Q: What are the target and the starting binder?

A: The target is a PASTA domain-containing protein from Actinomycetes, possibly just one domain of it: MTSQAGGSTQLHSNDPATKVGAFYLDALAEQGWTTTSKYQGQHSTNVVAKRGREGVTVQVSPSGSGSSISVTTYPVP

The binder is an antibody Fv: VH: DVQLQESGPSLVKPSQTLSLTCSVTGDSITNGAWSWIRKFPGNRLEYMGFVDLNGDTTYNPSLKSRISITRDTSKNQYYLDLNSVTTEDTATYYCANRLGTYWGQGTLVTVSA VL: DIVLTQSPATLSVTPGNSVSLSCRASQSINLDVHWYQQKSHESPRLLIKYASVSMSGIPSRFSGSGSGTDFTLSINSVETEDFGMYFCQQRYDENYTFGGGTKLEIK

Folding the sequences together gives this model.
């Protein structure tokens, strides 16, 4: 029996973390996600959002001269 | 390019409903979230609310009892209804996308007996 | 409600000089402040989003900074086309309140 886990995707961008974070915050809002928690710093963005029974977490952090992005999706009650 | 245009009456009597239309061209309104903002005399801006791509609405709490934002996807239009207006509702009304990257030209609505 | 206080209300400047416009939030809003310009008889124009991220096509003399409660819009070497109203907006919650504005005018 497999445990239930959300999907996860790792991405890279050549842009700074603040710019990439701004992009994802705008994209989530435009696609109907309601942000339930967020942290926005000069070096990282962490967002938790929901849309109906779907949840998403987006984490953006520096990676080299650019940024690393982790997108994790999961069901919510 | 996305373009927004407000239309509706420029004069509304107190206690009536202020009704405005925003016509959107260049994209389907089902692809975004759409808002109304107003600017009072004296240059104060107030965000009134938005309708999202699923048709769900979020309103400024100070207006929640009087405001309705609706849309007609077949006409690619969305609407503002503001009930029970007073002279304090005199303002220039703008339609804009939720994130404020596209704006209409604005329309002045005067509420006067 | 999250209140944004802009200061000064009016800022008189000779073209070529630099200015800073202040926006202060009544609570921490992370970086979720957005700056608009509105010239006479025009609609607002988004300049800076998320405190420091410039919109495409905005002149490089405009920049934003700050975090938490204190935010600044800076204009290096003001040009005559820059005169008008400047507003900050928060999007930390879904009641996207605006500041009261700063009028930038010729000295």

Q: Where do they meet?

A: The target offers a helical face including Lys19, Ala22, Leu25, Asp26, Ala29, Glu30 and Gln31, plus strand and loop residues including Gly32, Lys38, Gln40, Gly41 and Arg51. Binder residues carry VH or VL and are numbered sequentially along each chain; the others are the target's. Every structure and outcome here is a model's prediction, not a measurement.

Q: Should VH Leu53Pro bind worse than the starting design?

A: No, it is predicted to bind better and becomes the current lead. In CDR-H2, leucine rests against Gln31. Proline reaches Glu30 as well, and VH Asp52 settles against Gly32. The rigid ring may hold the loop in a shape that suits the end of the helix.

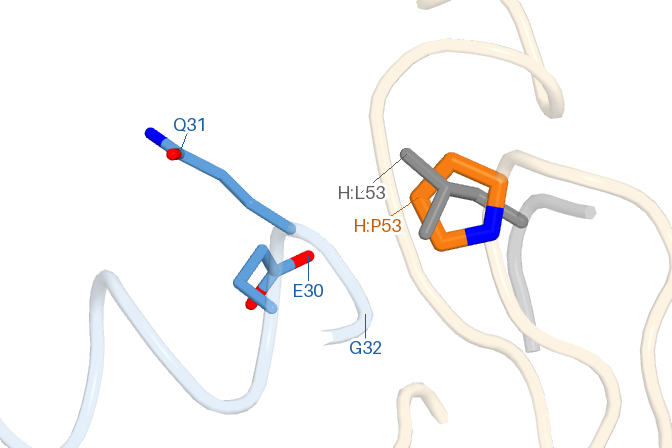
VH Leu53Pro beside Glu30, Gln31 and Gly32, with the old side chain gray, the new one orange and target residues blue. Throughout, dashed lines are the polar contacts of just the one model drawn; a bond that most other predictions lack is treated as absent in the text.

Q: Would VL Lys49His + VL Glu94Asp help or hurt?

A: Hurt, by prediction, so the current lead stays. Framework residue VL Lys49 forms a salt bridge with Asp26, whereas histidine, usually uncharged, offers a hydrogen bond. In CDR-L3, VL Glu94 only grazes Thr34, and aspartate has no lasting contact. The lost charge pairing is the likelier cause, though the changes come together.

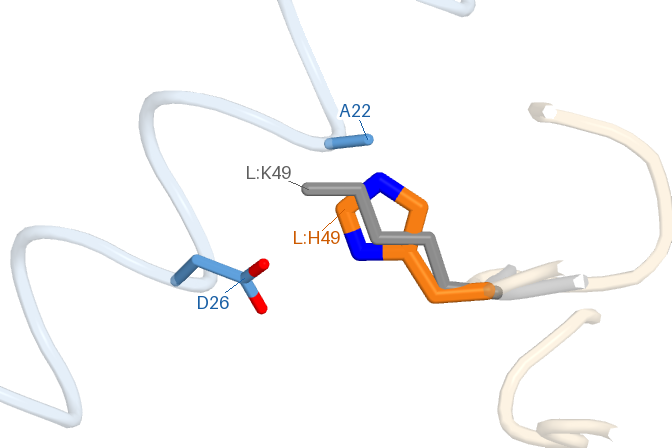
VL Lys49His with Ala22 and Asp26.

Q: Suppose someone swaps in VH Arg98Lys + VH Leu99Asn. Is that an upgrade?

A: No, a predicted downgrade, and it is dropped. In CDR-H3, lysine keeps arginine's contact with Ala29 and the hydrogen bond to its backbone. VH Leu99 lies against Asp26 and Glu30, while asparagine hydrogen-bonds to both. Those bonds may not repay the cost of stripping water from polar groups, but the contacts don't settle which change is responsible.

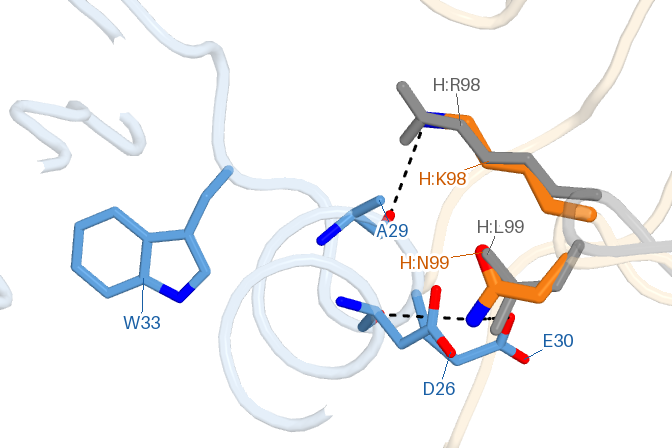
VH Arg98Lys + VH Leu99Asn with Asp26, Ala29, Glu30 and Trp33.

Q: Should VH Arg98Gln + VH Leu99Asp bind worse than the current lead?

A: Yes, far worse in the prediction. The variant finds no reliable placement, so its contacts are unknown. It removes a positive charge and adds a negative one near Asp26 and Glu30, which plausibly sets CDR-H3 against this acidic surface.

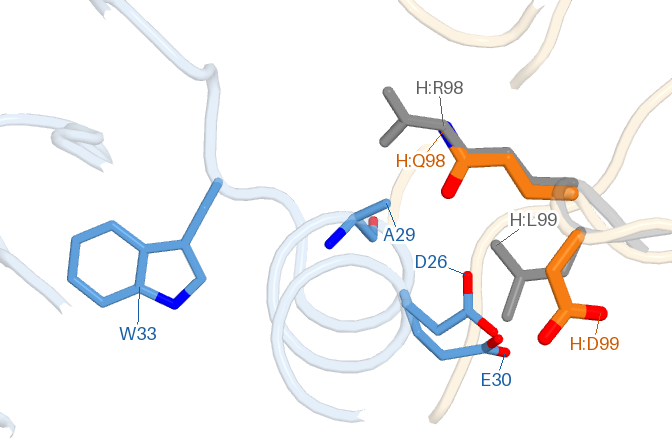
VH Arg98Gln + VH Leu99Asp laid onto the earlier design's pose, with Asp26, Ala29, Glu30 and Trp33.

Q: Does VL Asn30Asp + VL Leu31Asn help or hurt?

A: It is expected to hurt and is not kept. At VL position 30, in CDR-L1, either residue only skims Lys38, Tyr39 and Gln40. VL Leu31 covers Gln40 and Gly41, but asparagine holds only Gln40, so reduced nonpolar coverage may be the cost.

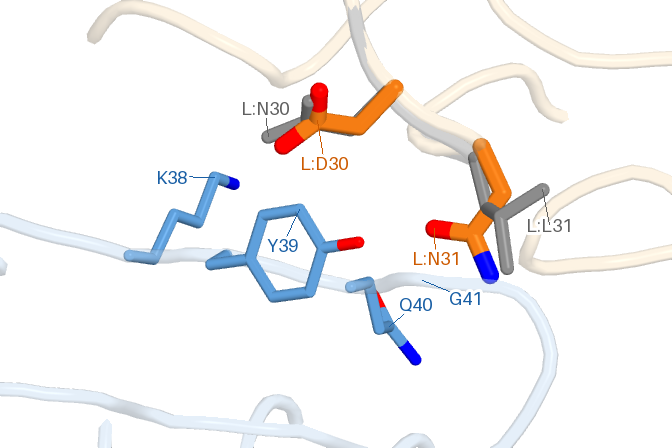
VL Asn30Asp + VL Leu31Asn with Lys38, Tyr39, Gln40 and Gly41.

Q: Is VH Ala33Arg + VH Leu99Glu an upgrade?

A: No, a large computed downgrade. Where alanine in CDR-H1 hardly meets the helix, arginine hydrogen-bonds to the Ala29 backbone. VH Arg98 loses its own bond there and pairs with Asp26 instead. Meanwhile, glutamate replaces leucine's snug contact with a negative charge close to Asp26. Repulsion and rearrangement could both contribute.

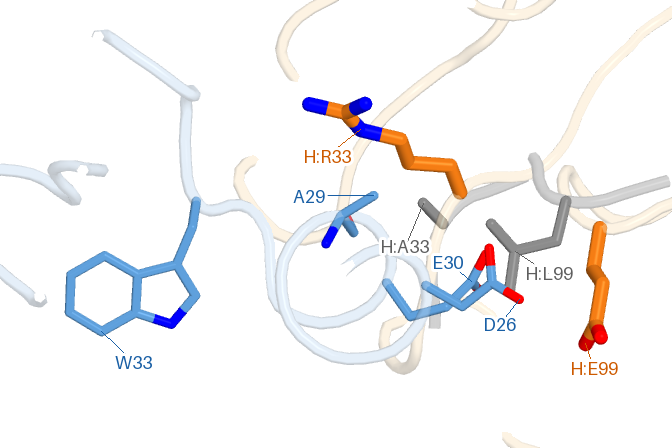
VH Ala33Arg + VH Leu99Glu with Asp26, Ala29, Glu30 and Trp33.

Q: Should VH Arg98Asp alone weaken binding?

A: Yes, it is predicted to bind far worse, with no dependable docking position. Aspartate cannot donate arginine's hydrogen bond to the Ala29 backbone, and it reverses the charge near an acidic helix. This step shows the position matters by itself, though not which effect dominates.

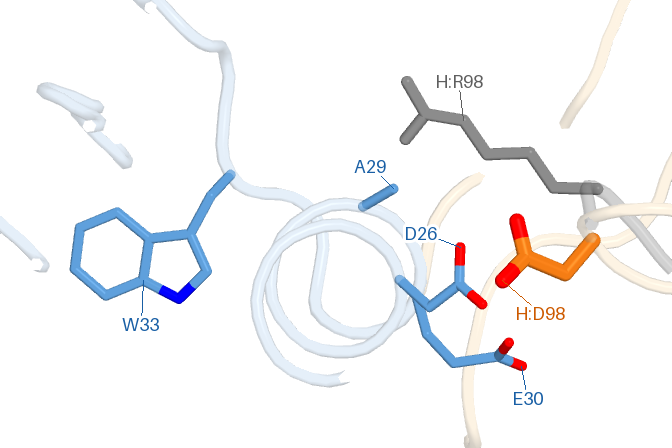
VH Arg98Asp laid onto the earlier design's pose, with Asp26, Ala29, Glu30 and Trp33.

Q: Would VH Gly32Asn + VL Tyr50Ile help or hurt?

A: Hurt badly, the model predicts. In CDR-L2, VL Tyr50 spreads across Ala22, Leu25 and Asp26 and hydrogen-bonds to Asp26. Isoleucine only touches Asp26. At VH position 32, both residues just brush Glu30. The binder shifts and VH Pro53 leaves Gln31, suggesting that the tyrosine helps seat the whole interface.

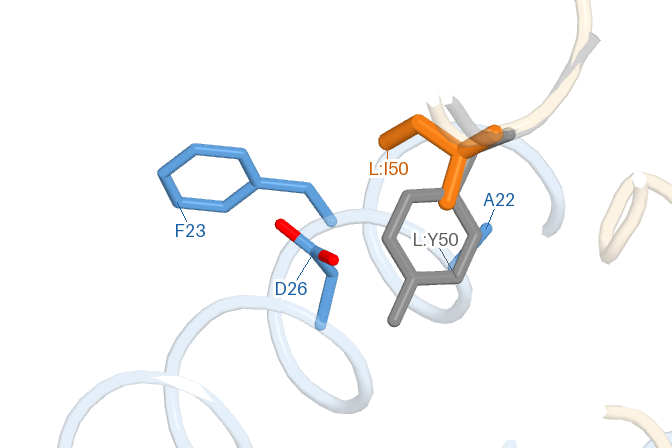
VL Tyr50Ile with Ala22, Phe23 and Asp26, the old binder laid onto the new pose.

Q: And is VH Leu99Asn + VL Tyr50Ile an upgrade?

A: No, a large predicted downgrade. Asparagine adds hydrogen bonds to Asp26 that leucine lacks. Isoleucine touches Ala22, Phe23 and Asp26 but loses Leu25 and tyrosine's hydrogen bond. The binder shifts much as before, which points toward the shared isoleucine without isolating it. The current lead still carries only VH Leu53Pro.

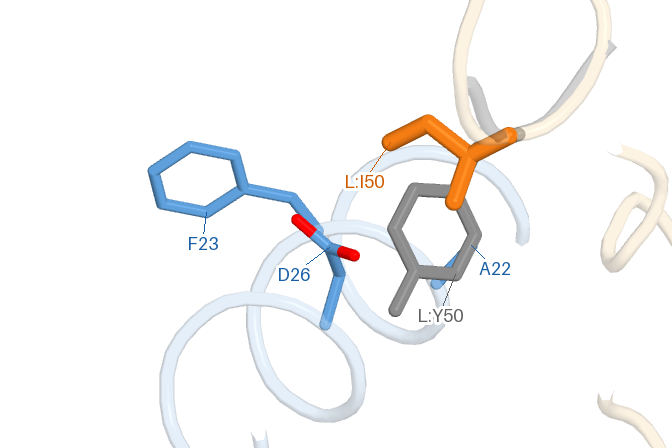
VL Tyr50Ile with Ala22, Phe23 and Asp26, the old binder laid onto the new pose.

Q: Should VH Ala33Ser + VH Asn54Gln bind worse than the current lead?

A: No, better by prediction, and both changes are carried forward. Serine turns alanine's glancing contact into a close fit with Glu30, hydrogen-bonding to its backbone. Asparagine in CDR-H2 scarcely reaches Arg51, but the longer glutamine lies against it and bonds to the Gln31 backbone. VH Asn31 also gains a bond with Gln31. Helix ends expose backbone carbonyls, which probably suits these donors, though the credit can't be divided.

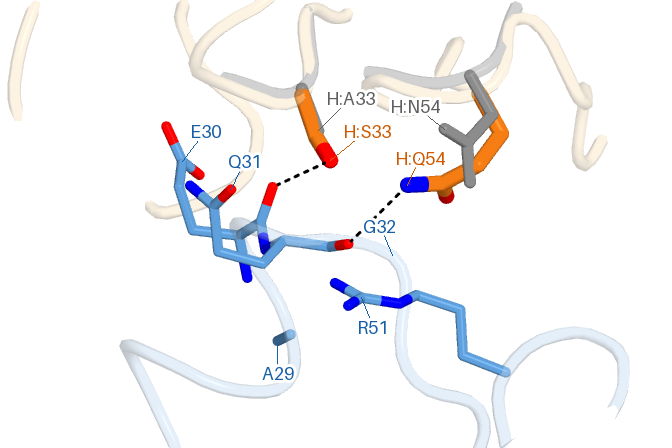
VH Ala33Ser + VH Asn54Gln with Ala29, Glu30, Gln31, Gly32 and Arg51.

Q: Does VL Asn30Asp + VL Tyr92Trp help or hurt?

A: It is predicted to help, and both join the current lead. Unlike asparagine, aspartate now sits against Gln40 and hydrogen-bonds to its backbone. In CDR-L3, tryptophan trades tyrosine's backbone hydrogen bond with Lys38 for close contact, and a broad ring can suit lysine's long carbon chain. The same aspartate made no such bond alongside VL Leu31Asn, so its contribution seems to depend on context.

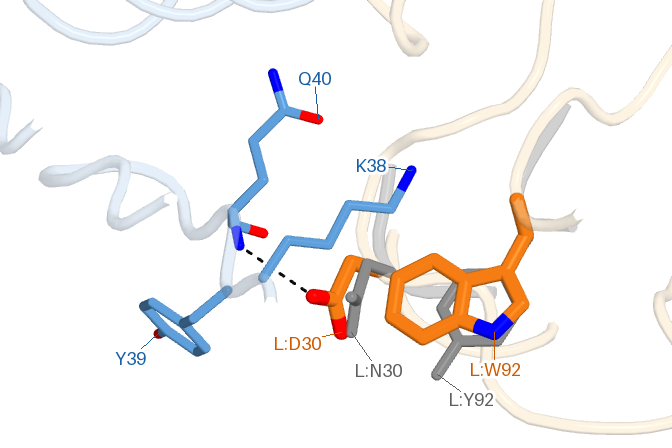
VL Asn30Asp + VL Tyr92Trp with Lys38, Tyr39 and Gln40.

Q: Suppose VH Leu99Asp + VL Tyr50Ser goes in. An upgrade?

A: No, a large modelled downgrade. Aspartate occupies leucine's place but brings its charge close to Asp26 and Glu30. Serine still touches Ala22 and hydrogen-bonds to Gln40, yet gives up tyrosine's hold on Leu25 and Asp26. Repulsion and lost coverage probably both matter.

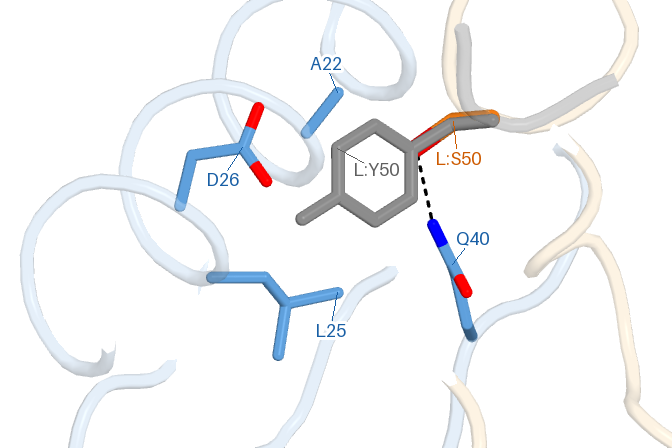
VL Tyr50Ser with Ala22, Leu25, Asp26 and Gln40.

Q: Should VH Thr58Tyr bind worse than the current lead?

A: No, the prediction is about the same, and it is not adopted. Neither residue at this CDR-H2 position makes lasting contact with the target, so the ring apparently has nothing to engage.

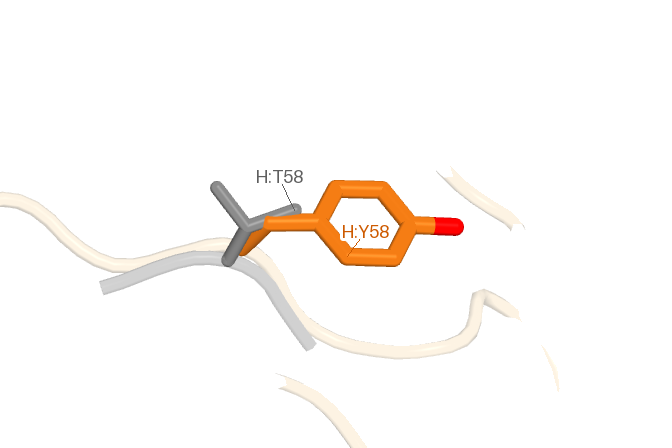
VH Thr58Tyr, with no target residue close enough to be drawn.

Q: Would the reversion VH Pro53Leu help or hurt?

A: It is expected to hurt, so proline stays. Leucine keeps Gln31 but loses Glu30. The neighbours loosen too: VH Asp52 leaves Gly32, VH Ser33 loses a bond to the Glu30 backbone, and VH Asn31 loses its bond to Gln31. That supports the idea that proline organizes the surrounding contacts.

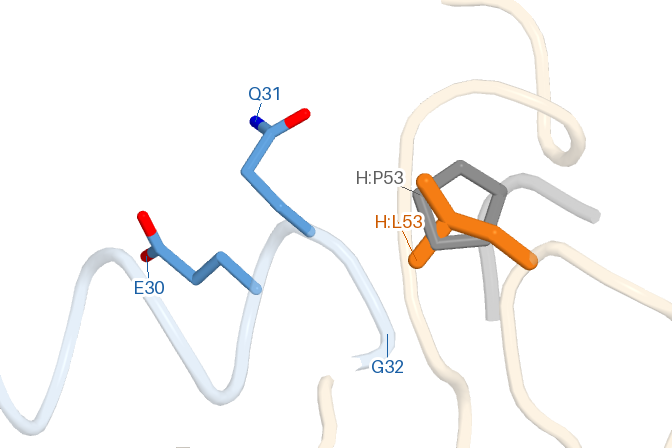
VH Pro53Leu with Glu30, Gln31 and Gly32.

Q: Is VH Gly32Lys an upgrade?

A: More of a wash in the prediction, so glycine stays. In CDR-H1, glycine only skirts Glu30 and Gln31. Lysine leans on Glu30 without forming a salt bridge, and VH Ser33 and VH Asn97 gain hydrogen bonds. The contacts don't explain why this brings no benefit.

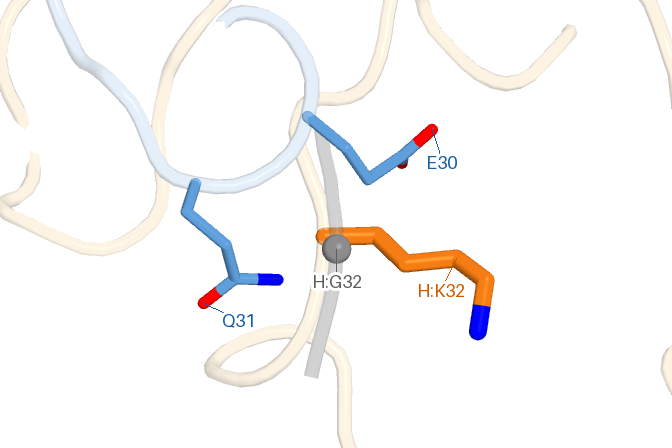
VH Gly32Lys with Glu30 and Gln31.

Q: Should VH Leu99Arg + VL Asp30Gly bind worse than the current lead?

A: Yes, it is predicted to be worse and is set aside. Arginine keeps leucine's contacts and adds salt bridges with Asp26 and Glu30, while glycine loses aspartate's hold on Gln40. That loss may outweigh the new charge pairs, or arginine may itself fit less well. This step cannot separate the two.

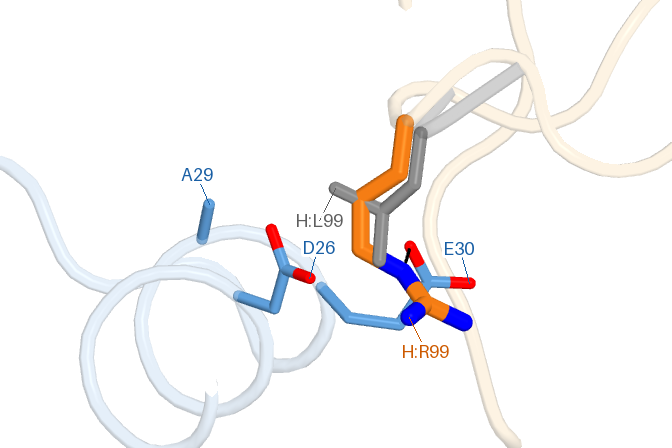
VH Leu99Arg with Asp26, Ala29 and Glu30.

Q: Does VH Asn31Tyr + VL Tyr50Trp help or hurt?

A: It hurts greatly, by prediction. Tyrosine at VH position 31 loses asparagine's backbone bond with Gln31. Tryptophan keeps the contacts of VL Tyr50, but VH Leu99 loses Glu30 and VL Arg91 loses a salt bridge with Asp26. The larger ring may crowd its neighbours, though either change could be responsible.

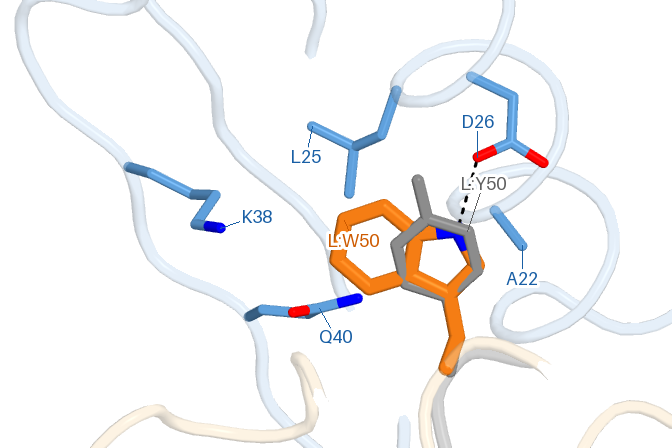
VL Tyr50Trp with Ala22, Leu25, Asp26, Lys38 and Gln40.

Q: Which design comes out best?

A: The one carrying VH Ala33Ser + VH Leu53Pro + VH Asn54Gln + VL Asn30Asp + VL Tyr92Trp. It is predicted to bind far better than the start, with a confidently modelled interface: VH: DVQLQESGPSLVKPSQTLSLTCSVTGDSITNGSWSWIRKFPGNRLEYMGFVDPQGDTTYNPSLKSRISITRDTSKNQYYLDLNSVTTEDTATYYCANRLGTYWGQGTLVTVSA VL: DIVLTQSPATLSVTPGNSVSLSCRASQSIDLDVHWYQQKSHESPRLLIKYASVSMSGIPSRFSGSGSGTDFTLSINSVETEDFGMYFCQQRWDENYTFGGGTKLEIK

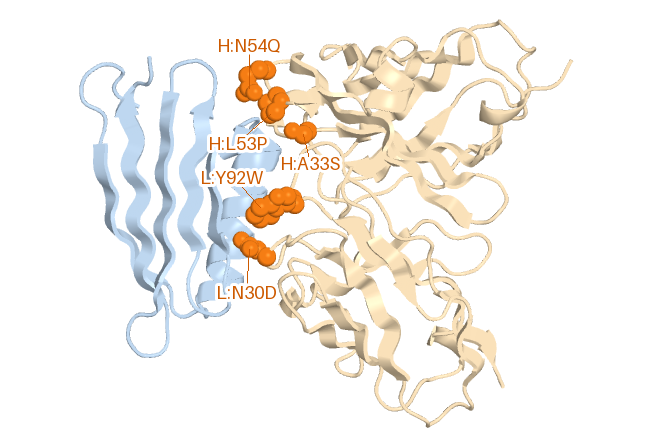
The final complex, with the target pale blue, the binder pale orange and side chains that differ from the start as orange spheres.

Q: What does this target want from a binder?

A: On the helical face, the predictions favor VL Tyr50 across Ala22, Leu25 and Asp26, with positive VL Lys49 and VL Arg91 pairing with Asp26. They also favor VH Arg98 bonding to the Ala29 backbone and nonpolar VH Leu99 against Asp26 and Glu30. At the helix end, they prefer rigid VH Pro53 with the hydrogen-bond donors VH Ser33 and VH Gln54. Around Lys38 and Gln40, they favor acidic VL Asp30 and VL Asp32, nonpolar VL Leu31 and aromatic VL Trp92.

They argue against acidic residues at VH positions 98 and 99, and against replacing VL Tyr50. Only the proline and the arginine at VH position 98 are supported by single changes, so the other preferences are less certain. Extra hydrogen bonds or salt bridges do not guarantee better predicted binding, especially when existing contacts are lost along the way.